# Shaping a nanobody interface on a TetR-type regulator

The surface covered by this nanobody lay on a TetR-type transcriptional regulator from Acinetobacter, in a sequence bearing the Proteobacteria-type C-terminal domain. It consisted of helices presenting aromatic, aliphatic and acidic side chains, a neighbouring loop and the C-terminal tail.

Target sequence: MCQRALSIIYLPEAMKLDRVLFELAAEQSPLTQQFFDASHSRMGNVWCGFFEQAITLNFIQADDPLKQTELIVALMLGTRHHKVLLGLDSVPTTVEIEQMIEQAIELFLLKYQPKF

Starting nanobody: QVQLQESGGGLVQAGGSLRLSCTASGRTDGIYVSGWFRQAPGKDREFVAAINFIGGGTDNAGSVKGRFTISRDNAKNTVYLQMNSLKPEDTAVYYCAALRLVYSSPPALEIYWGQGTQVTVSS

Predicted structure:
């Protein structure tokens, strides 16, 4: 189970790719979707697969695993990620990243912990 | 890291009872749900029962409802499956699993599995 998404997102090469995506979108390039799929779908598939497994085990409430993935990613990123990409905030420290991940998982589980 | 160890399997006649144990060792803080699963030869693994560590609620598969009871002894880090009125179709390898919020660096949500224990119910 891969749990390093947030540390990967703030790597210099990952942020460079995200900035390229915004440039392509601003130009209305037809390549925007292709680059997004190449750079983001692998991590999304890992999270989606984990949630499918947890649902099958009855360890979390059933829902669309893609929706669950989008929620936990949104909780981990907050607004900080956008500001860092814009150059308006610093890359979070290792301690801040760990706190963000812990909080995101705790909030996710408040929603999706088993009902029984 | 968590290690799960099942015990209590064996051979029993139909109508009999067994109690399976799943003992967790290592870093057991943050486990919040655990369950039992089984796999008969040539079949997919299936859910048997789960217990929510928050509040102690349980859920059972329809095929074992009324016959199997999952319970927990927090002091022993052990989850039990009491299996009564056993039938030949309950024959399978039984696995325990747990979902844990890992508080180490980095924090994570992880699923752990035991190695399994054989239960064989003869007619």
């Amino acid at each position: 189970m891969c749990q390093r998404a947030l540390s990967i997102i703030y790597l210099p090469e990952a942020m460079k790719l995200d900035r390229v995506l915004f440039e392509l979108a601003a130009e209305q390039s037809p390549l925007t979707q292709q680059f997004f799929d190449a750079s983001h779908s692998r991590m999304g598939n890992v999270w989606c697969g984990f949630f499918e497994q947890a649902i099958t085990l009855n360890f979390i409430q059933a829902d669309d695993p893609l929706k669950q993935t989008e929620l936990i990613v949104a909780l981990m990123l907050g607004t900080r990620h956008h500001k860092v990409l814009l150059g308006l905030d610093s890359v979070p420290t290792t301690v801040e990243i760990e706190q963000m991940i812990e909080q995101a998982i705790e909030l996710f589980l408040l929603k999706y912990q088993p009902k029984f | 890291q968590v290690q799960l160890q099942e015990s209590g399997g064996g051979l029993v006649q139909a109508g009999g009872s067994l109690r399976l144990s799943c003992t967790a060792s290592g870093r057991t803080d943050g486990i919040y749900v655990s369950g039992w699963f089984r796999q008969a030869p040539g079949k997919d693994r299936e859910f048997v029962a789960a217990i929510n560590f928050i509040g102690g609620g349980t859920d059972n598969a329809g095929s074992v409802k009324g016959r199997f009871t999952i319970s927990r002894d927090n002091a022993k880090n052990t989850v039990y499956l009491q299996m009564n009125s056993l039938k030949p179709e309950d024959t399978a390898v039984y696995y325990c699993a747990a979902l844990r919020l890992v508080y180490s660096s980095p924090p994570a949500l992880e699923i752990y599995w035991g190695q399994g224990t054989q239960v064989t119910v003869s007619s």

All structures and binding effects described here were computed, and remain estimates until tested by experiment. Numbering is sequential along each chain and follows no antibody scheme. Every mutation was made in the binder, and each trial was compared with the running best, initially the starting design.

## CDR2 and the target's tail

The first trial, Gly57Tyr, greatly reduced predicted binding. This CDR2 glycine had only grazed target Phe116, and the variant could not be placed reliably. Glycine permits tight spacing and backbone angles that other residues disfavour, so either may have mattered here.

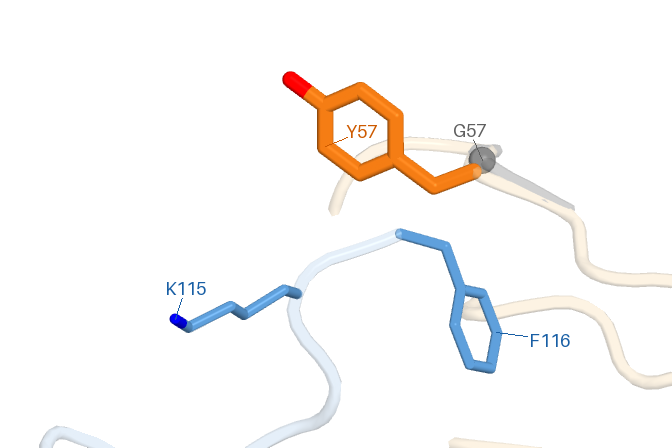
Gly57Tyr is overlaid on the earlier pose beside target Lys115 and Phe116, with the old side chain gray, the new one orange and target residues blue. Each close-up shows one of several predicted models, with close polar atoms joined by dashes; the text follows the consensus of the predictions, so the two can differ.

With Val33Ala + Phe53Leu + Pro106Val, predicted binding was also much reduced. Binder Val33 had rested against target Phe59, Pro114 and Phe116, whereas binder Phe53 had no stable partner and binder Pro106 only skimmed the surface. Shortening the valine was a plausible cause, but the mutations were not separated and no dependable pose emerged.

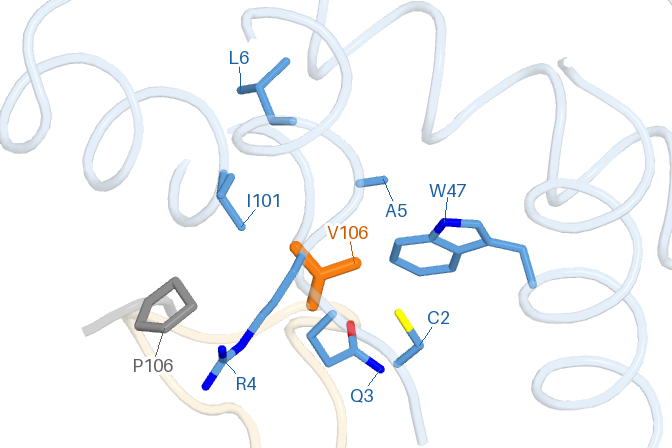
Pro106Val is overlaid on the earlier pose near target Gln3, Trp47 and Ile101.

Gly57Gln sharply reduced predicted binding. The glycine's faint contact with target Phe116 again gave way to an uncertain pose. Since both an aromatic and a flexible polar replacement fared badly, the position probably depended on glycine itself.

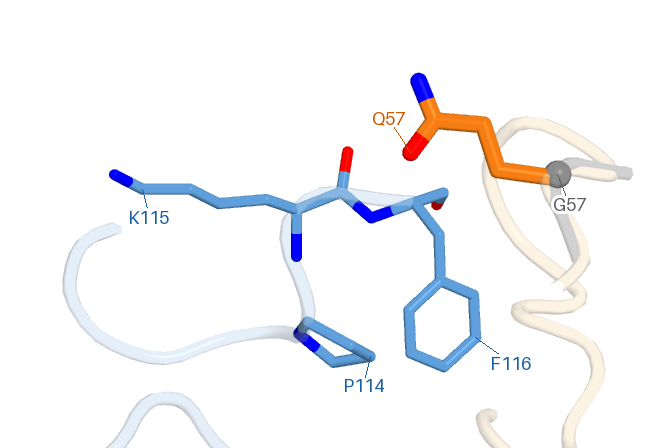
Gly57Gln is overlaid on the earlier pose beside target Pro114, Lys115 and Phe116.

## The central helix and adjoining loop

Ile111Val left predicted binding greatly reduced. In CDR3, the isoleucine had spanned target Phe50, Gln53, Ala54 and Leu57, but valine reached only Gln53 and Leu57. Binder Pro107 also lost target Glu102. Removing a single carbon apparently left this largely hydrophobic patch underfilled.

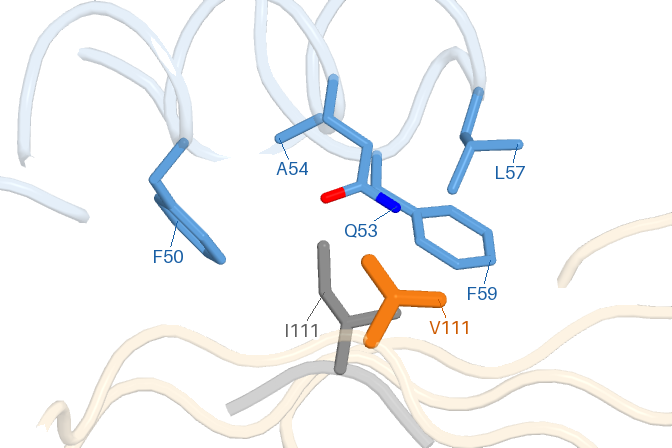
Ile111Val is shown against target Phe50, Gln53, Ala54, Leu57 and Phe59.

After Ala108Ser + Ile111Tyr, predicted binding was essentially unchanged, and the starting design was retained. Tyrosine kept the isoleucine's partners and added hydrogen bonds to the backbone of target Phe50 and Ala54, while serine, like alanine, merely brushed target Ile105. Elsewhere, binder Tyr32 gained a hydrogen bond to the backbone of target Phe59, and binder Val33 lost target Phe116. The patch seemed to accept a larger residue, although the extra bonds brought no net gain.

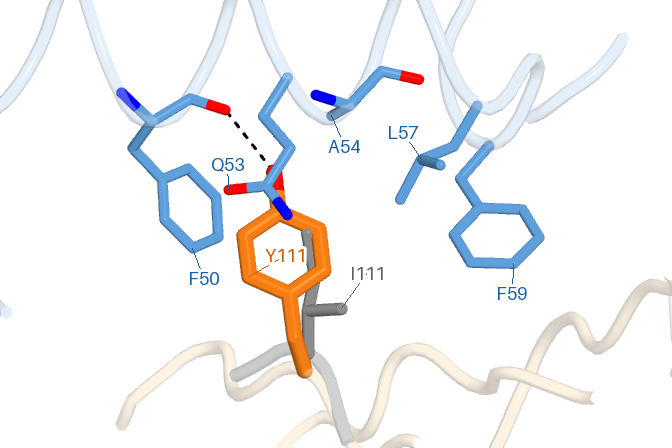
Ile111Tyr is shown with target Phe50, Gln53, Ala54, Leu57 and Phe59.

Val33Trp + Tyr103Ala produced a large reduction in predicted binding. The valine had sat between the target's loop and tail, and the tyrosine had leaned on target Glu102. The variant had no trustworthy pose, so crowding by the bulky tryptophan remained a conjecture.

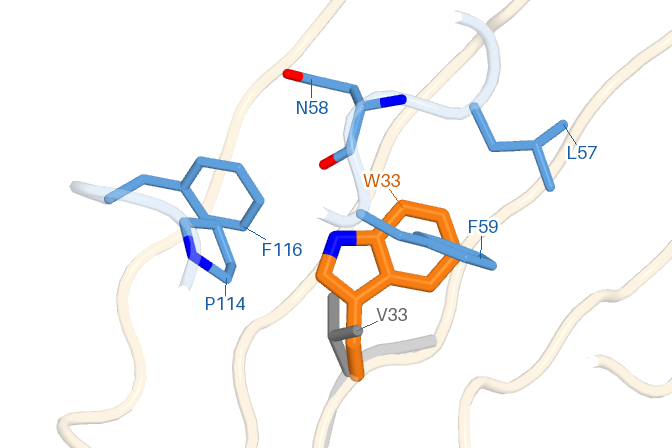
Val33Trp is overlaid on the earlier pose among target Phe59, Pro114 and Phe116.

## The C-terminal helix and neighbouring surfaces

Ile54Arg + Tyr103Ser + Ala108Gly improved predicted binding and became the running best. The serine kept only a trace of the tyrosine's contact with target Glu102. Arginine and glycine, like their predecessors, lightly touched target Gln113 and Ile105 respectively, and binder Leu109 lost contact with target Leu109. These contacts did not explain the gain, and no single mutation could be credited.

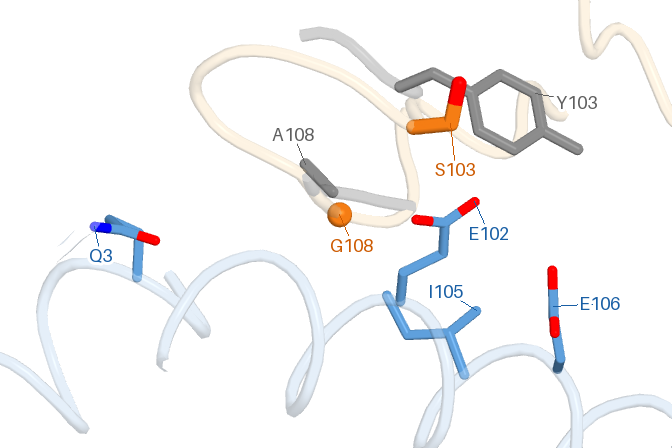
Tyr103Ser + Ala108Gly is shown near target Gln3, Glu102, Ile105 and Glu106.

On this new background, Tyr32Ser left predicted binding about the same and was not kept. The CDR1 tyrosine had lain against target Leu109 and Gln113, hydrogen bonding to the latter, whereas serine found no lasting partner. Binder Ile111 gained target Phe59, while binder Val33 lost target Phe116. The tyrosine's contacts thus appeared dispensable.

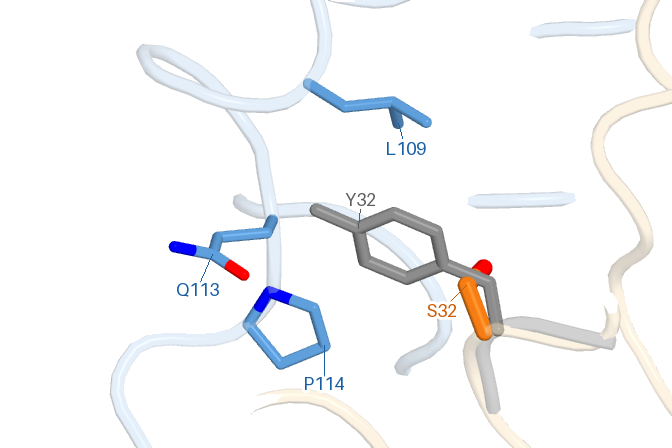
Tyr32Ser is shown beside target Leu109, Gln113 and Pro114.

For Ala50Phe + Ile51Val + Ile111His, predicted binding was severely reduced. Binder Ala50 had sat against target Phe116, binder Ile51 had scarcely reached it, and binder Ile111 had covered the central helix. Phenylalanine might have crowded the tail, or histidine might have been too polar for the helix, but no reliable pose was available to distinguish these possibilities.

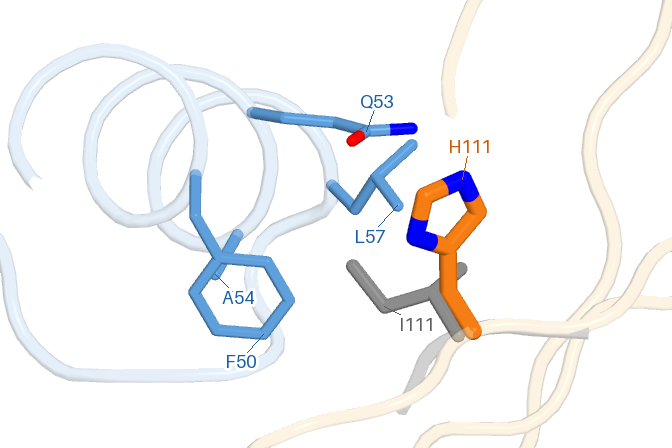
Ile111His is overlaid on the earlier pose against target Phe50, Gln53, Ala54 and Leu57.

Val33Ala + Arg54Ile + Gly108Pro reduced predicted binding. In a shifted pose, the proline met target Trp47, Met76, Ile101 and Ile105, and the isoleucine met target Glu106 and Leu109, with a backbone hydrogen bond to target Gln113. However, the alanine lost the valine's hold on target Pro114 and Phe116, binder Phe37 left target Phe59, and binder Tyr32 exchanged target Gln113 for Ile105 and Glu106. The new packing seemingly failed to compensate for these losses at the loop and tail.

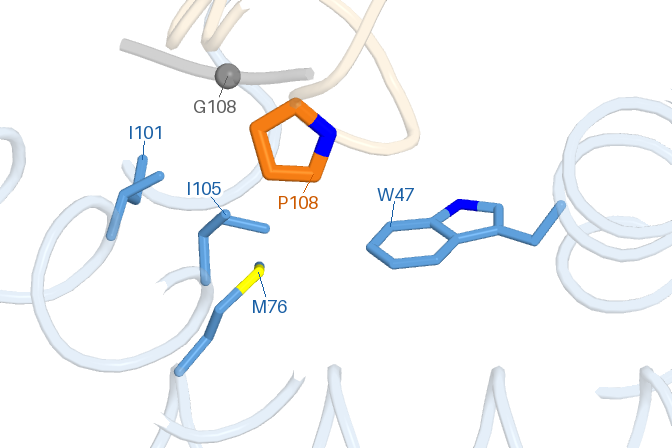
Gly108Pro is shown with target Trp47, Met76, Ile101 and Ile105.

Thr58Tyr made no appreciable difference to predicted binding and was set aside. Both residues only grazed target Phe116, suggesting that this CDR2 position offered an aromatic ring little to bury.

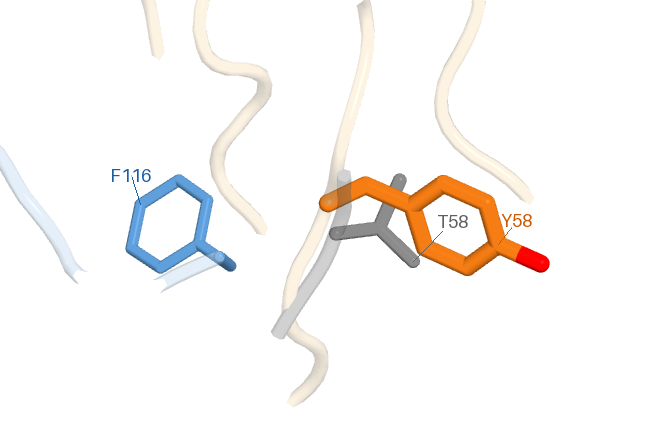
Thr58Tyr is shown beside target Phe116.

With Val33Ala + Glu110His, predicted binding was reduced. Alanine again retained target Phe59 but lost Pro114 and Phe116, while histidine gave up the glutamate's marginal contact with target Phe50. The recurring loss at the tail pointed towards the valine, although the removal of a negative charge could also have contributed.

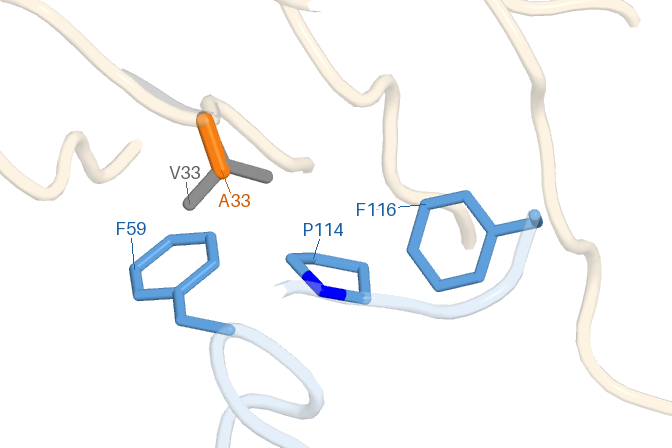
Val33Ala is shown among target Phe59, Pro114 and Phe116.

## CDR3 and the target's N-terminal region

Arg54Ile + Pro106Met improved predicted binding, and both mutations were carried forward. Where proline had rested on target Gln3, methionine reached target Ala5, Met43, Val46 and Trp47 and formed a backbone-to-backbone hydrogen bond with Gln3. Its flexible nonpolar chain plausibly suited this hydrophobic surface, and it supplied the backbone NH that proline lacks. The restored isoleucine also settled against target Gln113, which exchanged a hydrogen bond with binder Tyr32 for one with binder Asn52, so the gain could not be assigned to methionine alone.

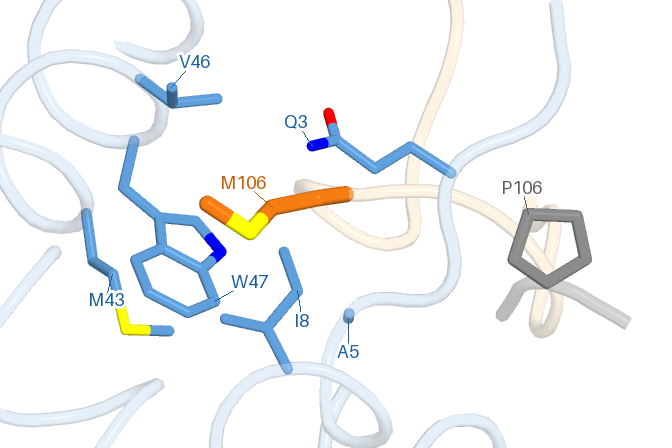
Pro106Met is shown with the old binder overlaid on the new pose, near target Gln3, Ala5, Ile8, Met43, Val46 and Trp47.

Following Pro107Leu, predicted binding was improved again, giving a new running best. The proline had by then contacted target Trp47 and Phe50, with a backbone hydrogen bond to Trp47. Leucine lost that bond but extended the packing to target Val46. Binder Met106 moved from target Val46 and Trp47 to Ile8 and paired its backbone with that of target Ala5, while binder Ser103 gained a backbone hydrogen bond to target Arg4. Leucine probably covered the helix more fully, allowing its neighbour to engage the N-terminal region.

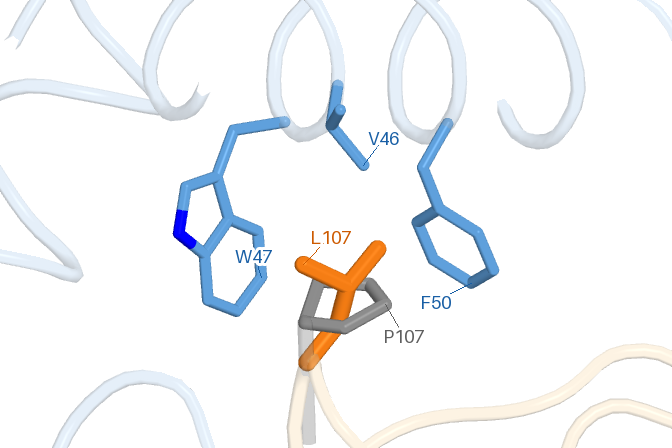
Pro107Leu is shown against target Val46, Trp47 and Phe50.

Ser104Asp left predicted binding effectively unchanged and was not adopted. Serine had brushed target Cys2 and Arg4, and aspartate only skimmed the arginine. Despite their opposite charges, no salt bridge appeared.

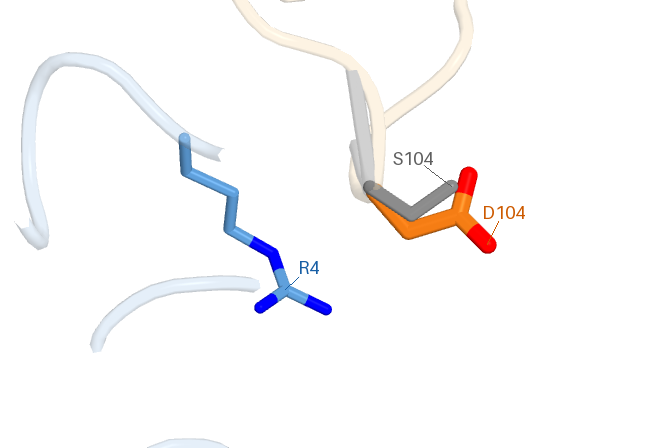
Ser104Asp is shown beside target Arg4.

With Leu107Ile, predicted binding held steady, so leucine stayed. Both isomers contacted target Val46, Trp47 and Phe50, implying that hydrophobic bulk mattered more than branching.

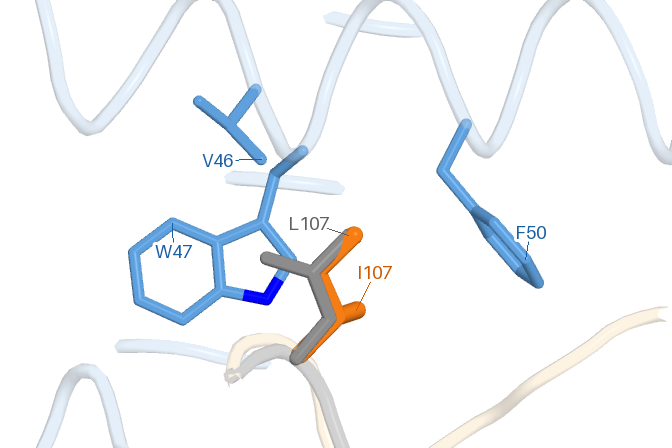
Leu107Ile is shown with target Val46, Trp47 and Phe50.

Ser105Gly + Gly108Ala + Glu110Ala greatly reduced predicted binding. The new glycine replaced a faint contact with target Arg4 by a backbone hydrogen bond with target Met1. Binder Ala108 pressed against target Cys2 and Ile105 where glycine had made only light contacts, and binder position 110 still just reached target Phe50. Meanwhile, binder Ser103 lost its bond to target Arg4 and its packing against target Glu98 and Ile101. The combination may have disturbed the seating of CDR3.

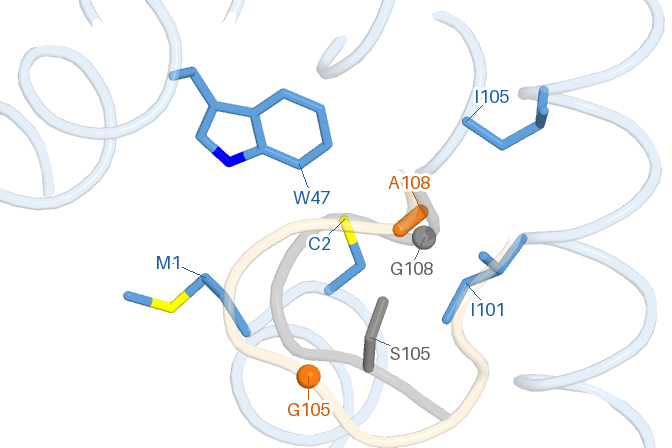
Ser105Gly + Gly108Ala is shown near target Met1, Cys2, Trp47, Ile101 and Ile105.

## The interface as a whole

The overall best design emerged from the Pro107Leu trial. It differed from the start by Tyr103Ser + Pro106Met + Pro107Leu + Ala108Gly, with greatly improved predicted binding and a confidently modelled interface.

Final nanobody: QVQLQESGGGLVQAGGSLRLSCTASGRTDGIYVSGWFRQAPGKDREFVAAINFIGGGTDNAGSVKGRFTISRDNAKNTVYLQMNSLKPEDTAVYYCAALRLVSSSMLGLEIYWGQGTQVTVSS

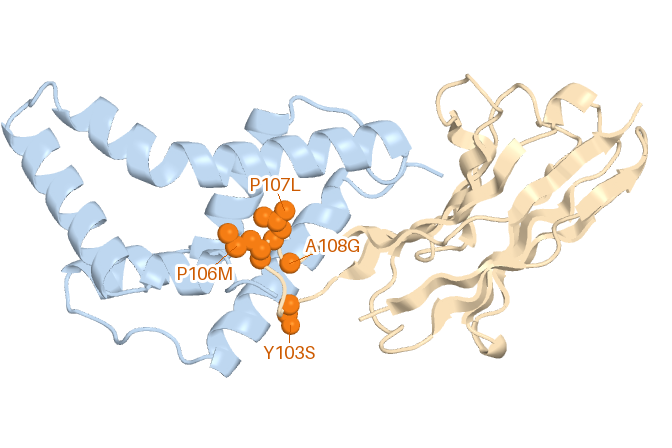
The final complex is shown with the target pale blue, the binder pale orange and side chains that differ from the start as orange spheres.

The predictions favoured a binder whose CDR3 laid substantial hydrophobic side chains across the target's helices. Binder Met106 met target Ala5, Ile8 and Met43, while leucine or isoleucine at binder position 107 covered target Val46, Trp47 and Phe50. Binder position 111 appeared to need enough reach for target Phe50 and Ala54, as isoleucine or tyrosine provided. Binder Leu99, Leu101 and Leu109 continued this nonpolar face, and small residues at binder positions 103 and 108 accompanied improvement without being tested alone.

At the target's loop and tail, the favoured designs kept a medium-sized nonpolar residue, binder Val33, against target Phe59 and Pro114. Binder Phe37 and Trp113 covered target Leu57, and binder Asn52 and Asp59 hydrogen bonded to the tail's backbone and target Asn58 respectively, although these supporting residues were never varied. The predictions argued most directly against replacing binder Gly57 or shortening binder Ile111. From combined mutations only, they also discouraged resizing binder Val33 and gaining new contacts at the expense of established ones.